# Side-chain replacements in a minibinder against a Mycobacteroides ArsR family regulator

The binder covered an arginine-rich surface of an ArsR family transcriptional regulator from Mycobacteroides, formed by helices and neighboring strands. The binder itself was a 68-residue miniprotein that presented its third and fourth helices to this surface.

Target sequence: MDVFEAVAEPSRRILLDALAGGEWAAGDLVATLPDLTQPTVSRHLRVLREVGLVDVRPDAQRRVYALRPHGLLQIDQWIEPYRHFWNG

Starting binder: LEELLAALEDVILSENPKEALHRLVEEQGGITKEQAELILDFAQDHEIDFSNESDRESFEKFVKELLQ

The predicted pose of the binder on its target:
């Protein structure tokens, strides 16, 4: 699975949008998707880690998830030649 | 399931959980490598304390939902 396939899923975009605002514990991220089971959210977070869009690290007594903005660079580079259509 | 839950607890509490988890997947079957990794992530993410009744219930619920 690549970065483009990873961001195509709406639930994963919700998780990325939350992480754009800061670091989150997994339980707080689960709350952003109340209609999904915890294993489904965990699977989404695993996919995001594997494609390089998200990291997890220790923070004091817990683990926190964070965006890896560099992982979006592939998408940014792909869209760049199309931006002239909007540059009015 | 009860035998799997007990084995998973032992794996998570071991010195090298990732290595022990791979052995569990190979030796017992019943879960995939992906499922095993998600279980370990959950236990670490939520700092599951197996002496805590609420944490045990959360862990068991997670595993049951994952395997259904």
């Amino acid at each position: 699975m690549d970065v483009f396939e990873a961001v195509a899923e709406p639930s994963r975009r919700i998780l990325l949008d939350a992480l754009a605002g800061g670091e989150w514990a997994a339980g707080d991220l689960v709350a952003t998707l109340p209609d999904l089971t915890q294993p489904t959210v965990s699977r989404h977070l695993r996919v995001l880690r594997e494609v390089g869009l998200v990291d997890v690290r220790p923070d004091a007594q817990r683990r926190v998830y964070a965006l890896r903005p560099h992982g979006l660079l592939q998408i940014d580079q792909w869209i760049e030649p199309y931006r002239h259509f909007w540059n009015g | 399931l009860e035998e799997l839950l007990a084995a998973l607890e032992d794996v998570i509490l071991s010195e090298n959980p990732k290595e022990a988890l791979h052995r569990l997947v190979e030796e017992q079957g019943g879960i995939t490598k992906e499922q095993a990794e998600l279980i370990l992530d959950f236990a670490q993410d939520h700092e599951i304390d197996f002496s805590n009744e609420s944490d045990r219930e959360s862990f068991e619920k997670f595993v049951k939902e994952l395997l259904q």

On the target, the helical part of the site included Ala26, Gln38, Pro39, Ser42, Arg43, Arg46 and Arg49, and the strands contributed Arg62, Arg63 and Tyr65. All structures and binding effects described here were computed, not measured. Every replacement was made in the binder, and each mutant was compared with the working design, the best sequence up to that point.

## 1. F42R+E65Q

Binder Phe42, in helix 3, only grazed target Gln38, while Glu65, in helix 4, rested against target Pro39. With F42R+E65Q, the complex was predicted to be much less stable. No reliable binding arrangement emerged. Added positive charge may suit this basic surface poorly, or Phe42 may support the binder's fold, but the two replacements were not separated.

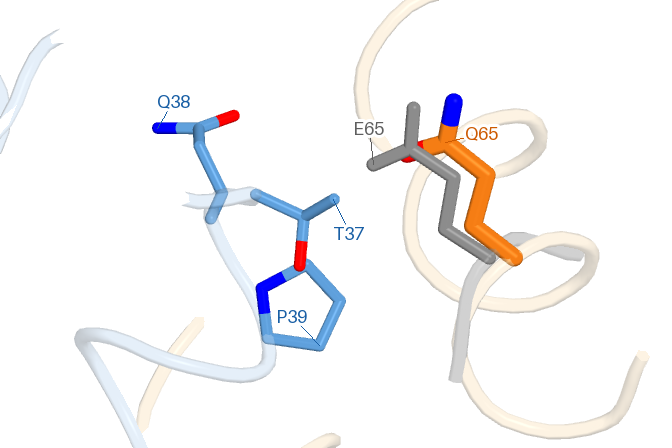
E65Q near target Thr37, Gln38 and Pro39, with the mutant laid onto the earlier design's pose (old side chain gray, new one orange, target residues blue). Only one of the repeated predictions is pictured each time, with dashes for its possible hydrogen bonds; some don't hold up in repeat predictions, and the text doesn't count them.

## 2. Q44W

Gln44, in binder helix 3, lay against target Arg63 and hydrogen-bonded to it. The Q44W mutant was predicted to be a far worse binder than the working design, and its position on the target was uncertain. Tryptophan is bulky and lacks glutamine's hydrogen-bond acceptor, so it probably could not reproduce that interaction.

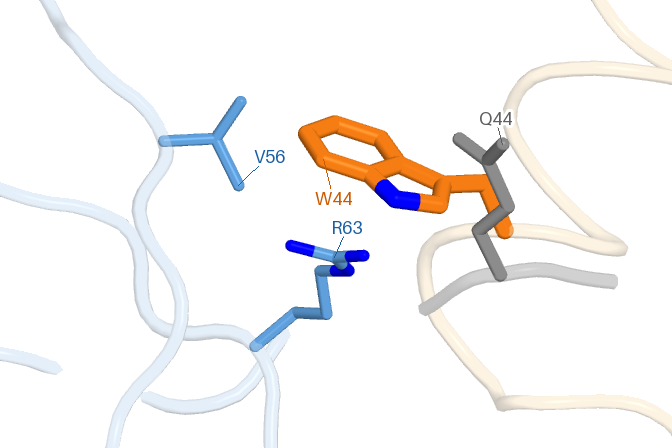
Q44W with target Val56 and Arg63.

## 3. E37Y

Glu37, in binder helix 3, leaned on target Arg46 and formed a salt bridge with it, but also sat near the like-charged target Glu50. E37Y seemed to leave predicted affinity about the same and was not adopted. Tyr37 still lay against Arg46. The loss of the salt bridge may have been offset by relief from the repulsion with Glu50.

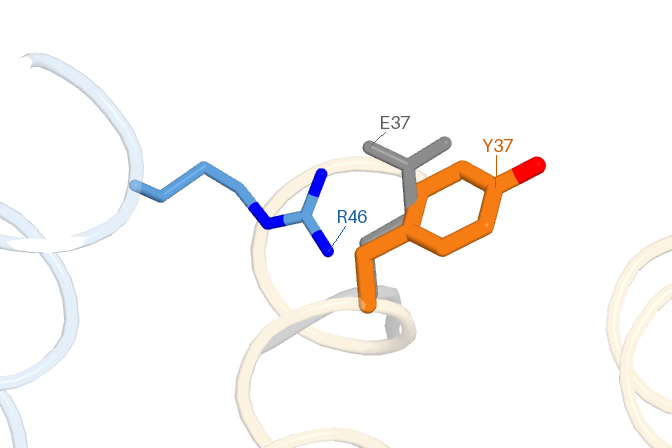
E37Y beside target Arg46.

## 4. L66N

Leu66, in binder helix 4, made a nonpolar contact with target Pro39. The L66N mutant was expected to bind much less strongly than the working design, and no dependable complex was obtained. A small polar amide is probably a poor partner for the proline ring, which offers a hydrocarbon surface.

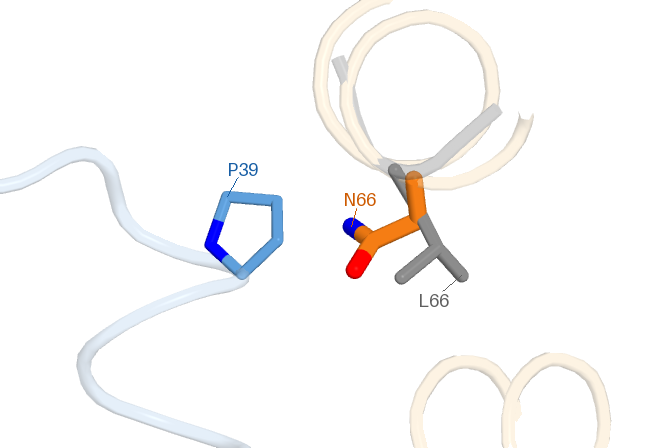
L66N near target Pro39, with the mutant laid onto the earlier design's pose.

## 5. D45P+E65R

Asp45, in binder helix 3, touched target Ala26 and Tyr65, hydrogen-bonded to that tyrosine and formed a salt bridge with target Arg63. Binder Glu65 touched target Pro39. When D45P+E65R was modeled, the complex was strongly destabilized and had no well-defined geometry. Proline removes the carboxylate and tends to disrupt helices, while arginine brings positive charge toward a basic target; either could have been responsible.

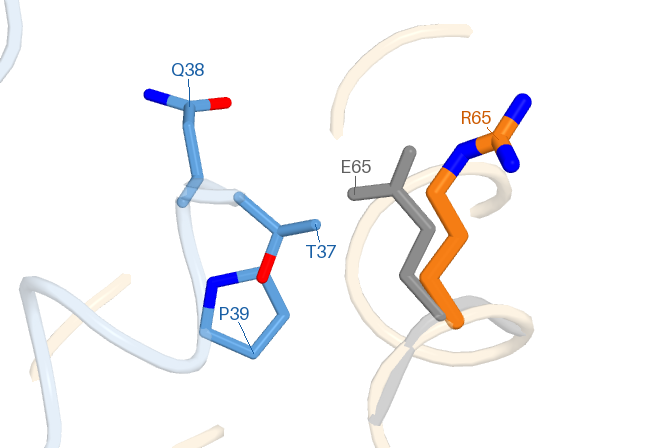
E65R near target Thr37, Gln38 and Pro39, with the mutant superimposed on the earlier design's pose.

## 6. L38E+F62Y

Binder Leu38, in helix 3, nestled against target Ser42, Arg43 and Arg46. Binder Phe62, in helix 4, covered target Gln38, Pro39 and Ser42. In the presence of L38E+F62Y, predicted binding appeared greatly diminished, and the binder could not be placed with confidence. Both replacements put polar groups into what was probably a snug nonpolar contact, although their individual costs remained unknown.

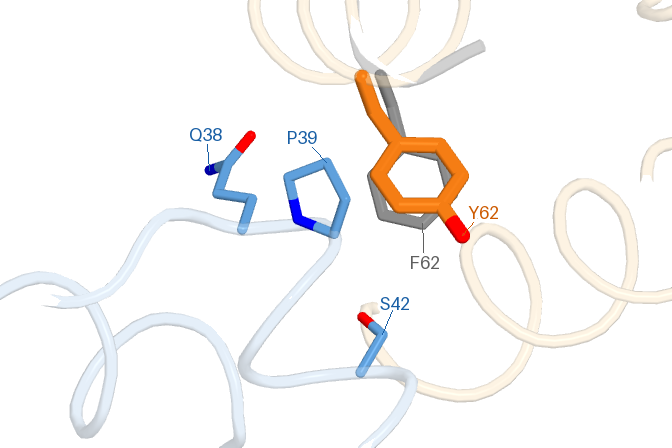
F62Y with target Gln38, Pro39 and Ser42.

## 7. E34I+D45E

Glu34, in binder helix 3, formed a salt bridge with target Arg43, and binder Asp45 engaged target Ala26, Arg63 and Tyr65. Once the binder acquired E34I+D45E, the computed complex was far less stable and its arrangement was unresolved. Isoleucine cannot form a salt bridge, and glutamate may carry its charge too far for the contacts at position 45. This pairing did not distinguish the two effects.

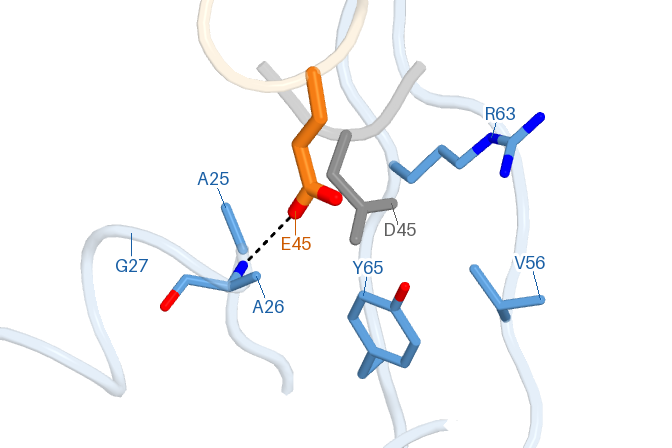
D45E among target Ala25, Ala26, Gly27, Val56, Arg63 and Tyr65.

## 8. E37L+S54G

Binder Glu37 was paired with target Arg46 and lay close to target Glu50, whereas Ser54, in binder helix 4, had no persistent target contact. The E37L+S54G mutant was predicted to be a better binder and became the working design.

Leu37 rested on Arg46, with neither the salt bridge nor the nearby like charge, and Gly54 remained out of steady contact. Leucine may suit the aliphatic stem of the arginine. However, tyrosine had also removed the charge without a gain, and an indirect contribution from Gly54 could not be excluded.

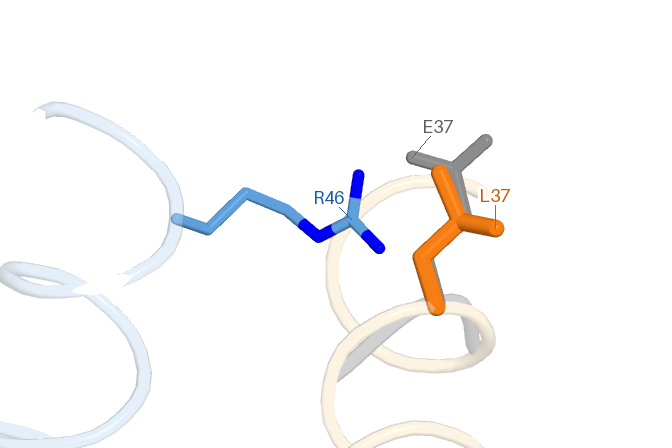
E37L beside target Arg46.

## 9. Q44H+E65D

Binder Gln44 touched and hydrogen-bonded to target Arg63, and binder Glu65 lay against target Pro39. Q44H+E65D seemed to diminish predicted affinity. His44 nevertheless kept both interactions with Arg63, and Asp65 still reached Pro39. The contacts therefore did not explain the decline, which could not be assigned to either replacement.

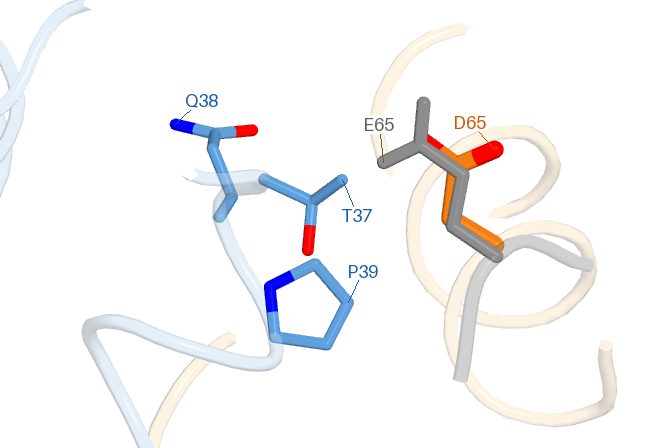
E65D with target Thr37, Gln38 and Pro39.

## 10. T32S

Thr32, in a binder loop, had no lasting contact with the target. The T32S mutant was computed to bind about as strongly as the working design and was not retained. Ser32 likewise made no steady contact, so the missing methyl group presumably mattered little.

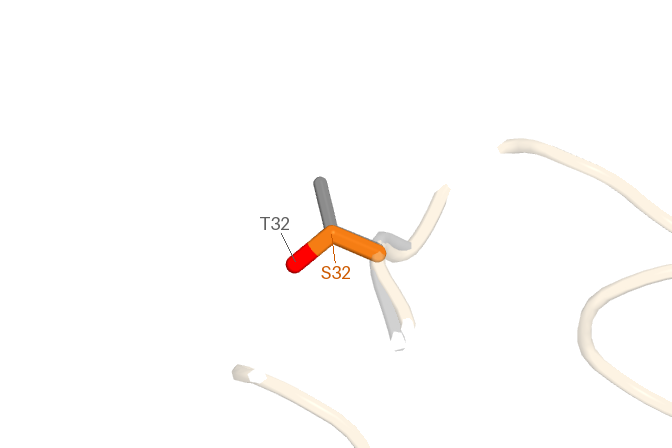
T32S, with no target residue close enough to be drawn.

## 11. F62L

The ring of binder Phe62 lay across target Gln38, Pro39 and Ser42. When F62L was modeled, the complex was severely destabilized, leaving no trustworthy placement of the binder. Because leucine is also nonpolar, the result suggested that this patch needed the size or flat shape of the phenyl ring as well as its hydrophobicity.

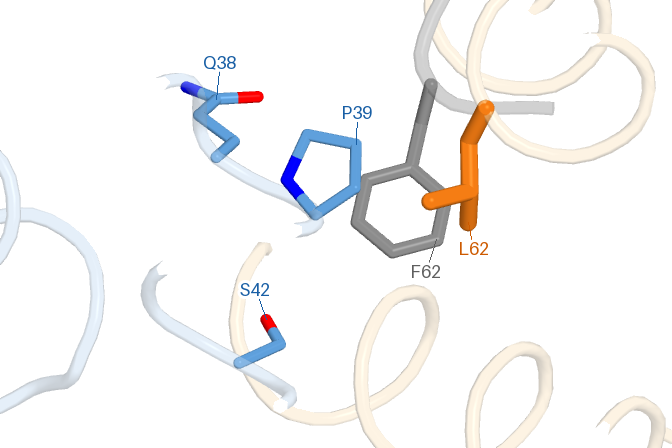
F62L with target Gln38, Pro39 and Ser42.

## 12. L66F

Binder Leu66 sat against the ring of target Pro39. In the presence of L66F, computed binding appeared sharply diminished, and no convincing bound arrangement was found. Phenylalanine preserved the nonpolar character but may have been too large or rigid. Together with L66N, this pointed to a need for both the shape and the chemistry of leucine.

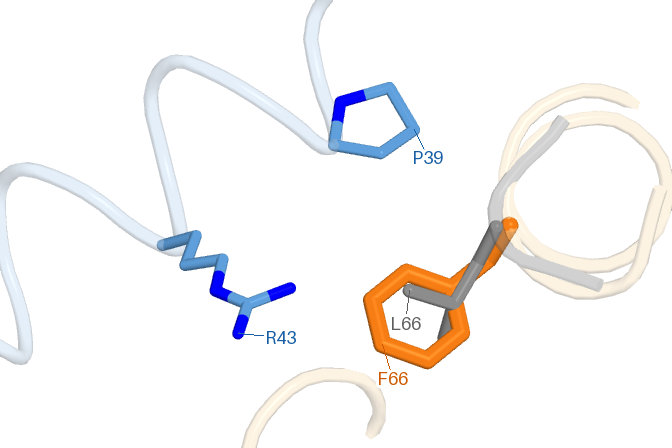
L66F near target Pro39 and Arg43.

## 13. L37Y+D45Y

Binder Leu37 touched target Arg46, while binder Asp45 linked target Arg63 and Tyr65 and touched Ala26. With L37Y+D45Y, the complex was expected to be much less stable, and the binding mode was uncertain. Tyr37 had been tolerated in the starting design, making Tyr45 the likelier cause: it exchanged a compact charged group for a large neutral ring. D45Y was not examined alone, however.

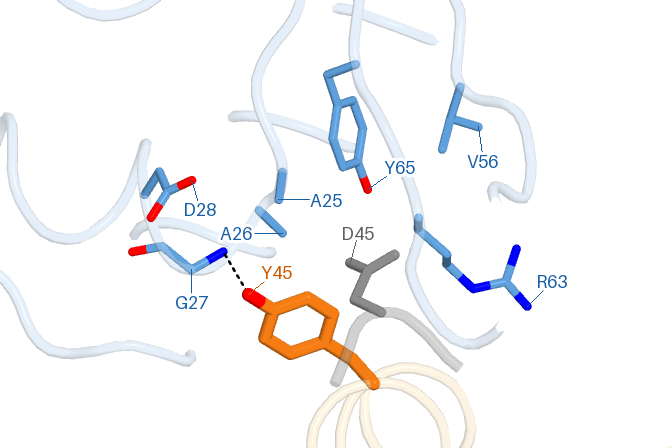
D45Y among target Ala25, Ala26, Gly27, Asp28, Val56, Arg63 and Tyr65.

## 14. E47G

Glu47, in the binder loop after helix 3, lay along target Arg62 and hydrogen-bonded to its backbone. The E47G mutant was predicted to be a far better binder and became the working design, which now carried E37L+E47G+S54G.

Gly47 only brushed target Gln61 and Arg62, but new interactions appeared nearby. Binder Asp41, already paired with target Arg46 and Arg49, gained a salt bridge with target Arg63, and binder Asp45 gained a backbone-to-backbone hydrogen bond with the same arginine. Removing the side chain, or allowing glycine's wider range of backbone angles, probably let the end of helix 3 settle closer to the target strand.

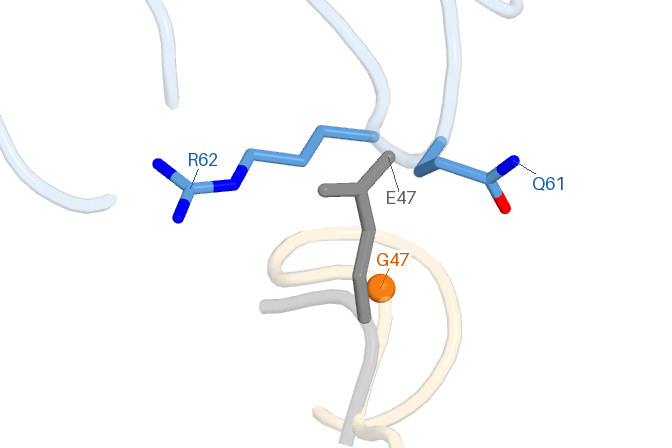
E47G beside target Gln61 and Arg62.

## 15. E34D+L66F

Binder Glu34 was salt-bridged to target Arg43, and binder Leu66 contacted target Pro39. E34D+L66F seemed to diminish predicted affinity greatly, and the complex was poorly defined. The shorter aspartate might not reach Arg43 as well, but L66F had already been damaging alone, so little could be concluded about position 34.

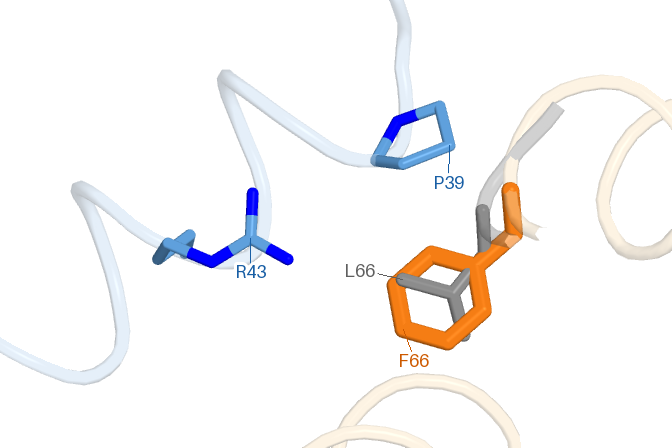
L66F, one of the paired replacements, with target Pro39 and Arg43.

## 16. L66F

The replacement of binder Leu66, which adjoined target Pro39, was repeated alone in the working design containing Gly47. The L66F mutant was predicted to bind far less strongly. This time the binder could be placed and Phe66 still touched Pro39, but binder Leu37 lost its contact with target Arg46. The larger ring may have shifted the binder enough to loosen another part of the interface.

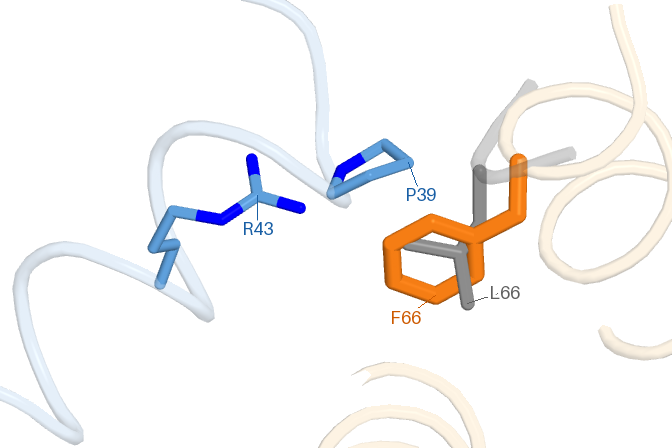
L66F alongside target Pro39 and Arg43.

## 17. R56K

Arg56, in binder helix 4, made no sustained contact with the target. When R56K was modeled, the complex was essentially unaffected, and the working design was kept. Lys56 made no steady contact either, consistent with a conservative exchange outside the interface.

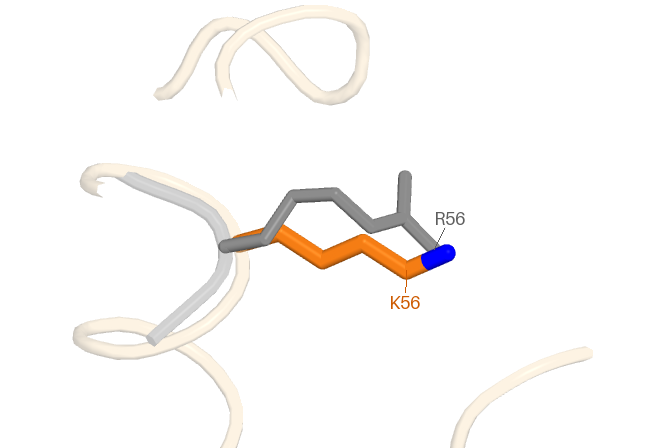
R56K, with no target residue near enough to be shown.

## 18. D45E

Binder Asp45 touched target Ala26 and Tyr65, hydrogen-bonded to the tyrosine, and held target Arg63 through both a salt bridge and a backbone hydrogen bond. In the presence of D45E, predicted binding appeared greatly diminished, with no reliable geometry for the complex. Since the charge was unchanged, the extra methylene probably crowded the site or displaced the carboxylate from its partners. This replacement could also have sufficed to explain the E34I+D45E result.

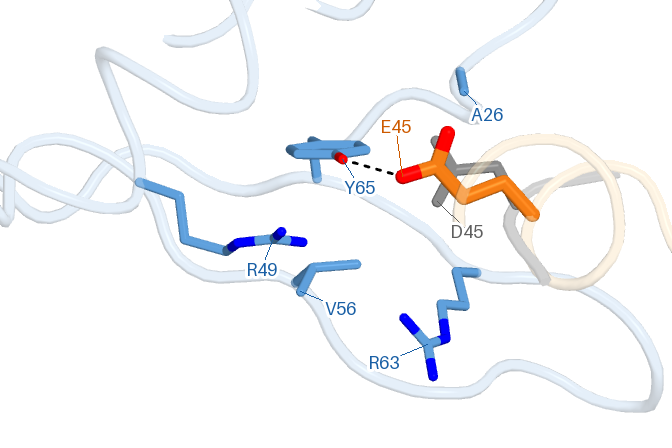
D45E among target Ala26, Arg49, Val56, Arg63 and Tyr65.

## 19. L37I

Leu37, in binder helix 3, rested against target Arg46. With L37I, the complex was predicted to be about as stable as before, and leucine was retained. Ile37 kept the contact with Arg46, suggesting that side-chain branching mattered little here.

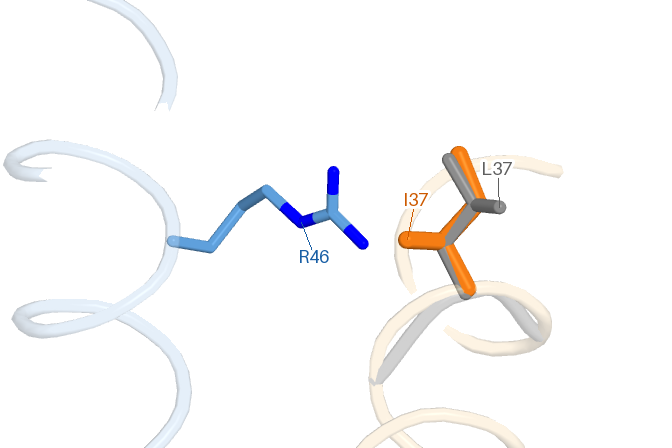
L37I beside target Arg46.

## The best design and the preferences of the target

The best design was the one obtained in mutant 14, carrying E37L+E47G+S54G. It was predicted to bind far better than the starting design, with a confidently modeled interface.

Final binder: LEELLAALEDVILSENPKEALHRLVEEQGGITKEQALLILDFAQDHGIDFSNEGDRESFEKFVKELLQ

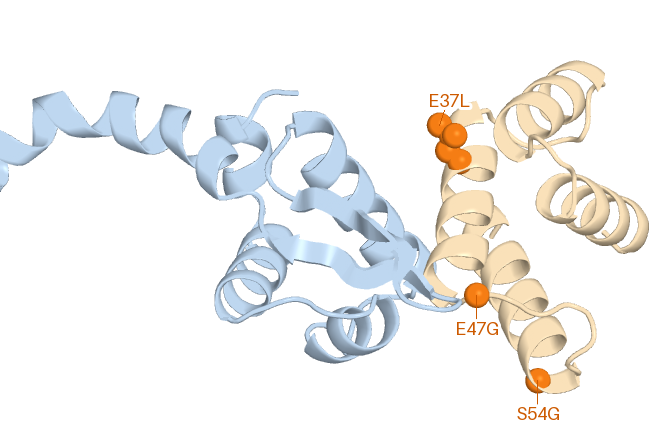
The whole final complex, with the target pale blue, the binder pale orange and the side chains that differ from the start as orange spheres.

The predictions favored an acidic binder helix 3 facing the target's arginines. Binder Asp45 was especially demanding: its short carboxylate side chain served target Arg63 and Tyr65, and even glutamate was a poor substitute. Binder Asp41 bridged target Arg46, Arg49 and Arg63, and Glu34 paired with target Arg43, although neither was replaced alone. Gln44 was the preferred partner for target Arg63 among those tried, and glycine at binder position 47 gave the largest predicted gain, apparently by letting its neighbors engage that arginine more fully.

The predictions also favored closely fitted nonpolar residues over target Pro39 and its helix, namely binder Phe62 and Leu66. Binder Leu38 lay alongside them on the same target helix, though its role was not isolated. Position 37 was more permissive, accepting leucine, isoleucine or tyrosine against target Arg46 without a salt bridge, and conservative changes at binder positions 32 and 56 were neutral.

The changes to avoid, on these predictions, were a longer side chain at 45, tryptophan at 44, leucine in place of the ring at 62, and a polar or larger residue at 66. Adding positive charge near the interface also looked unfavorable, but that evidence came only from paired replacements.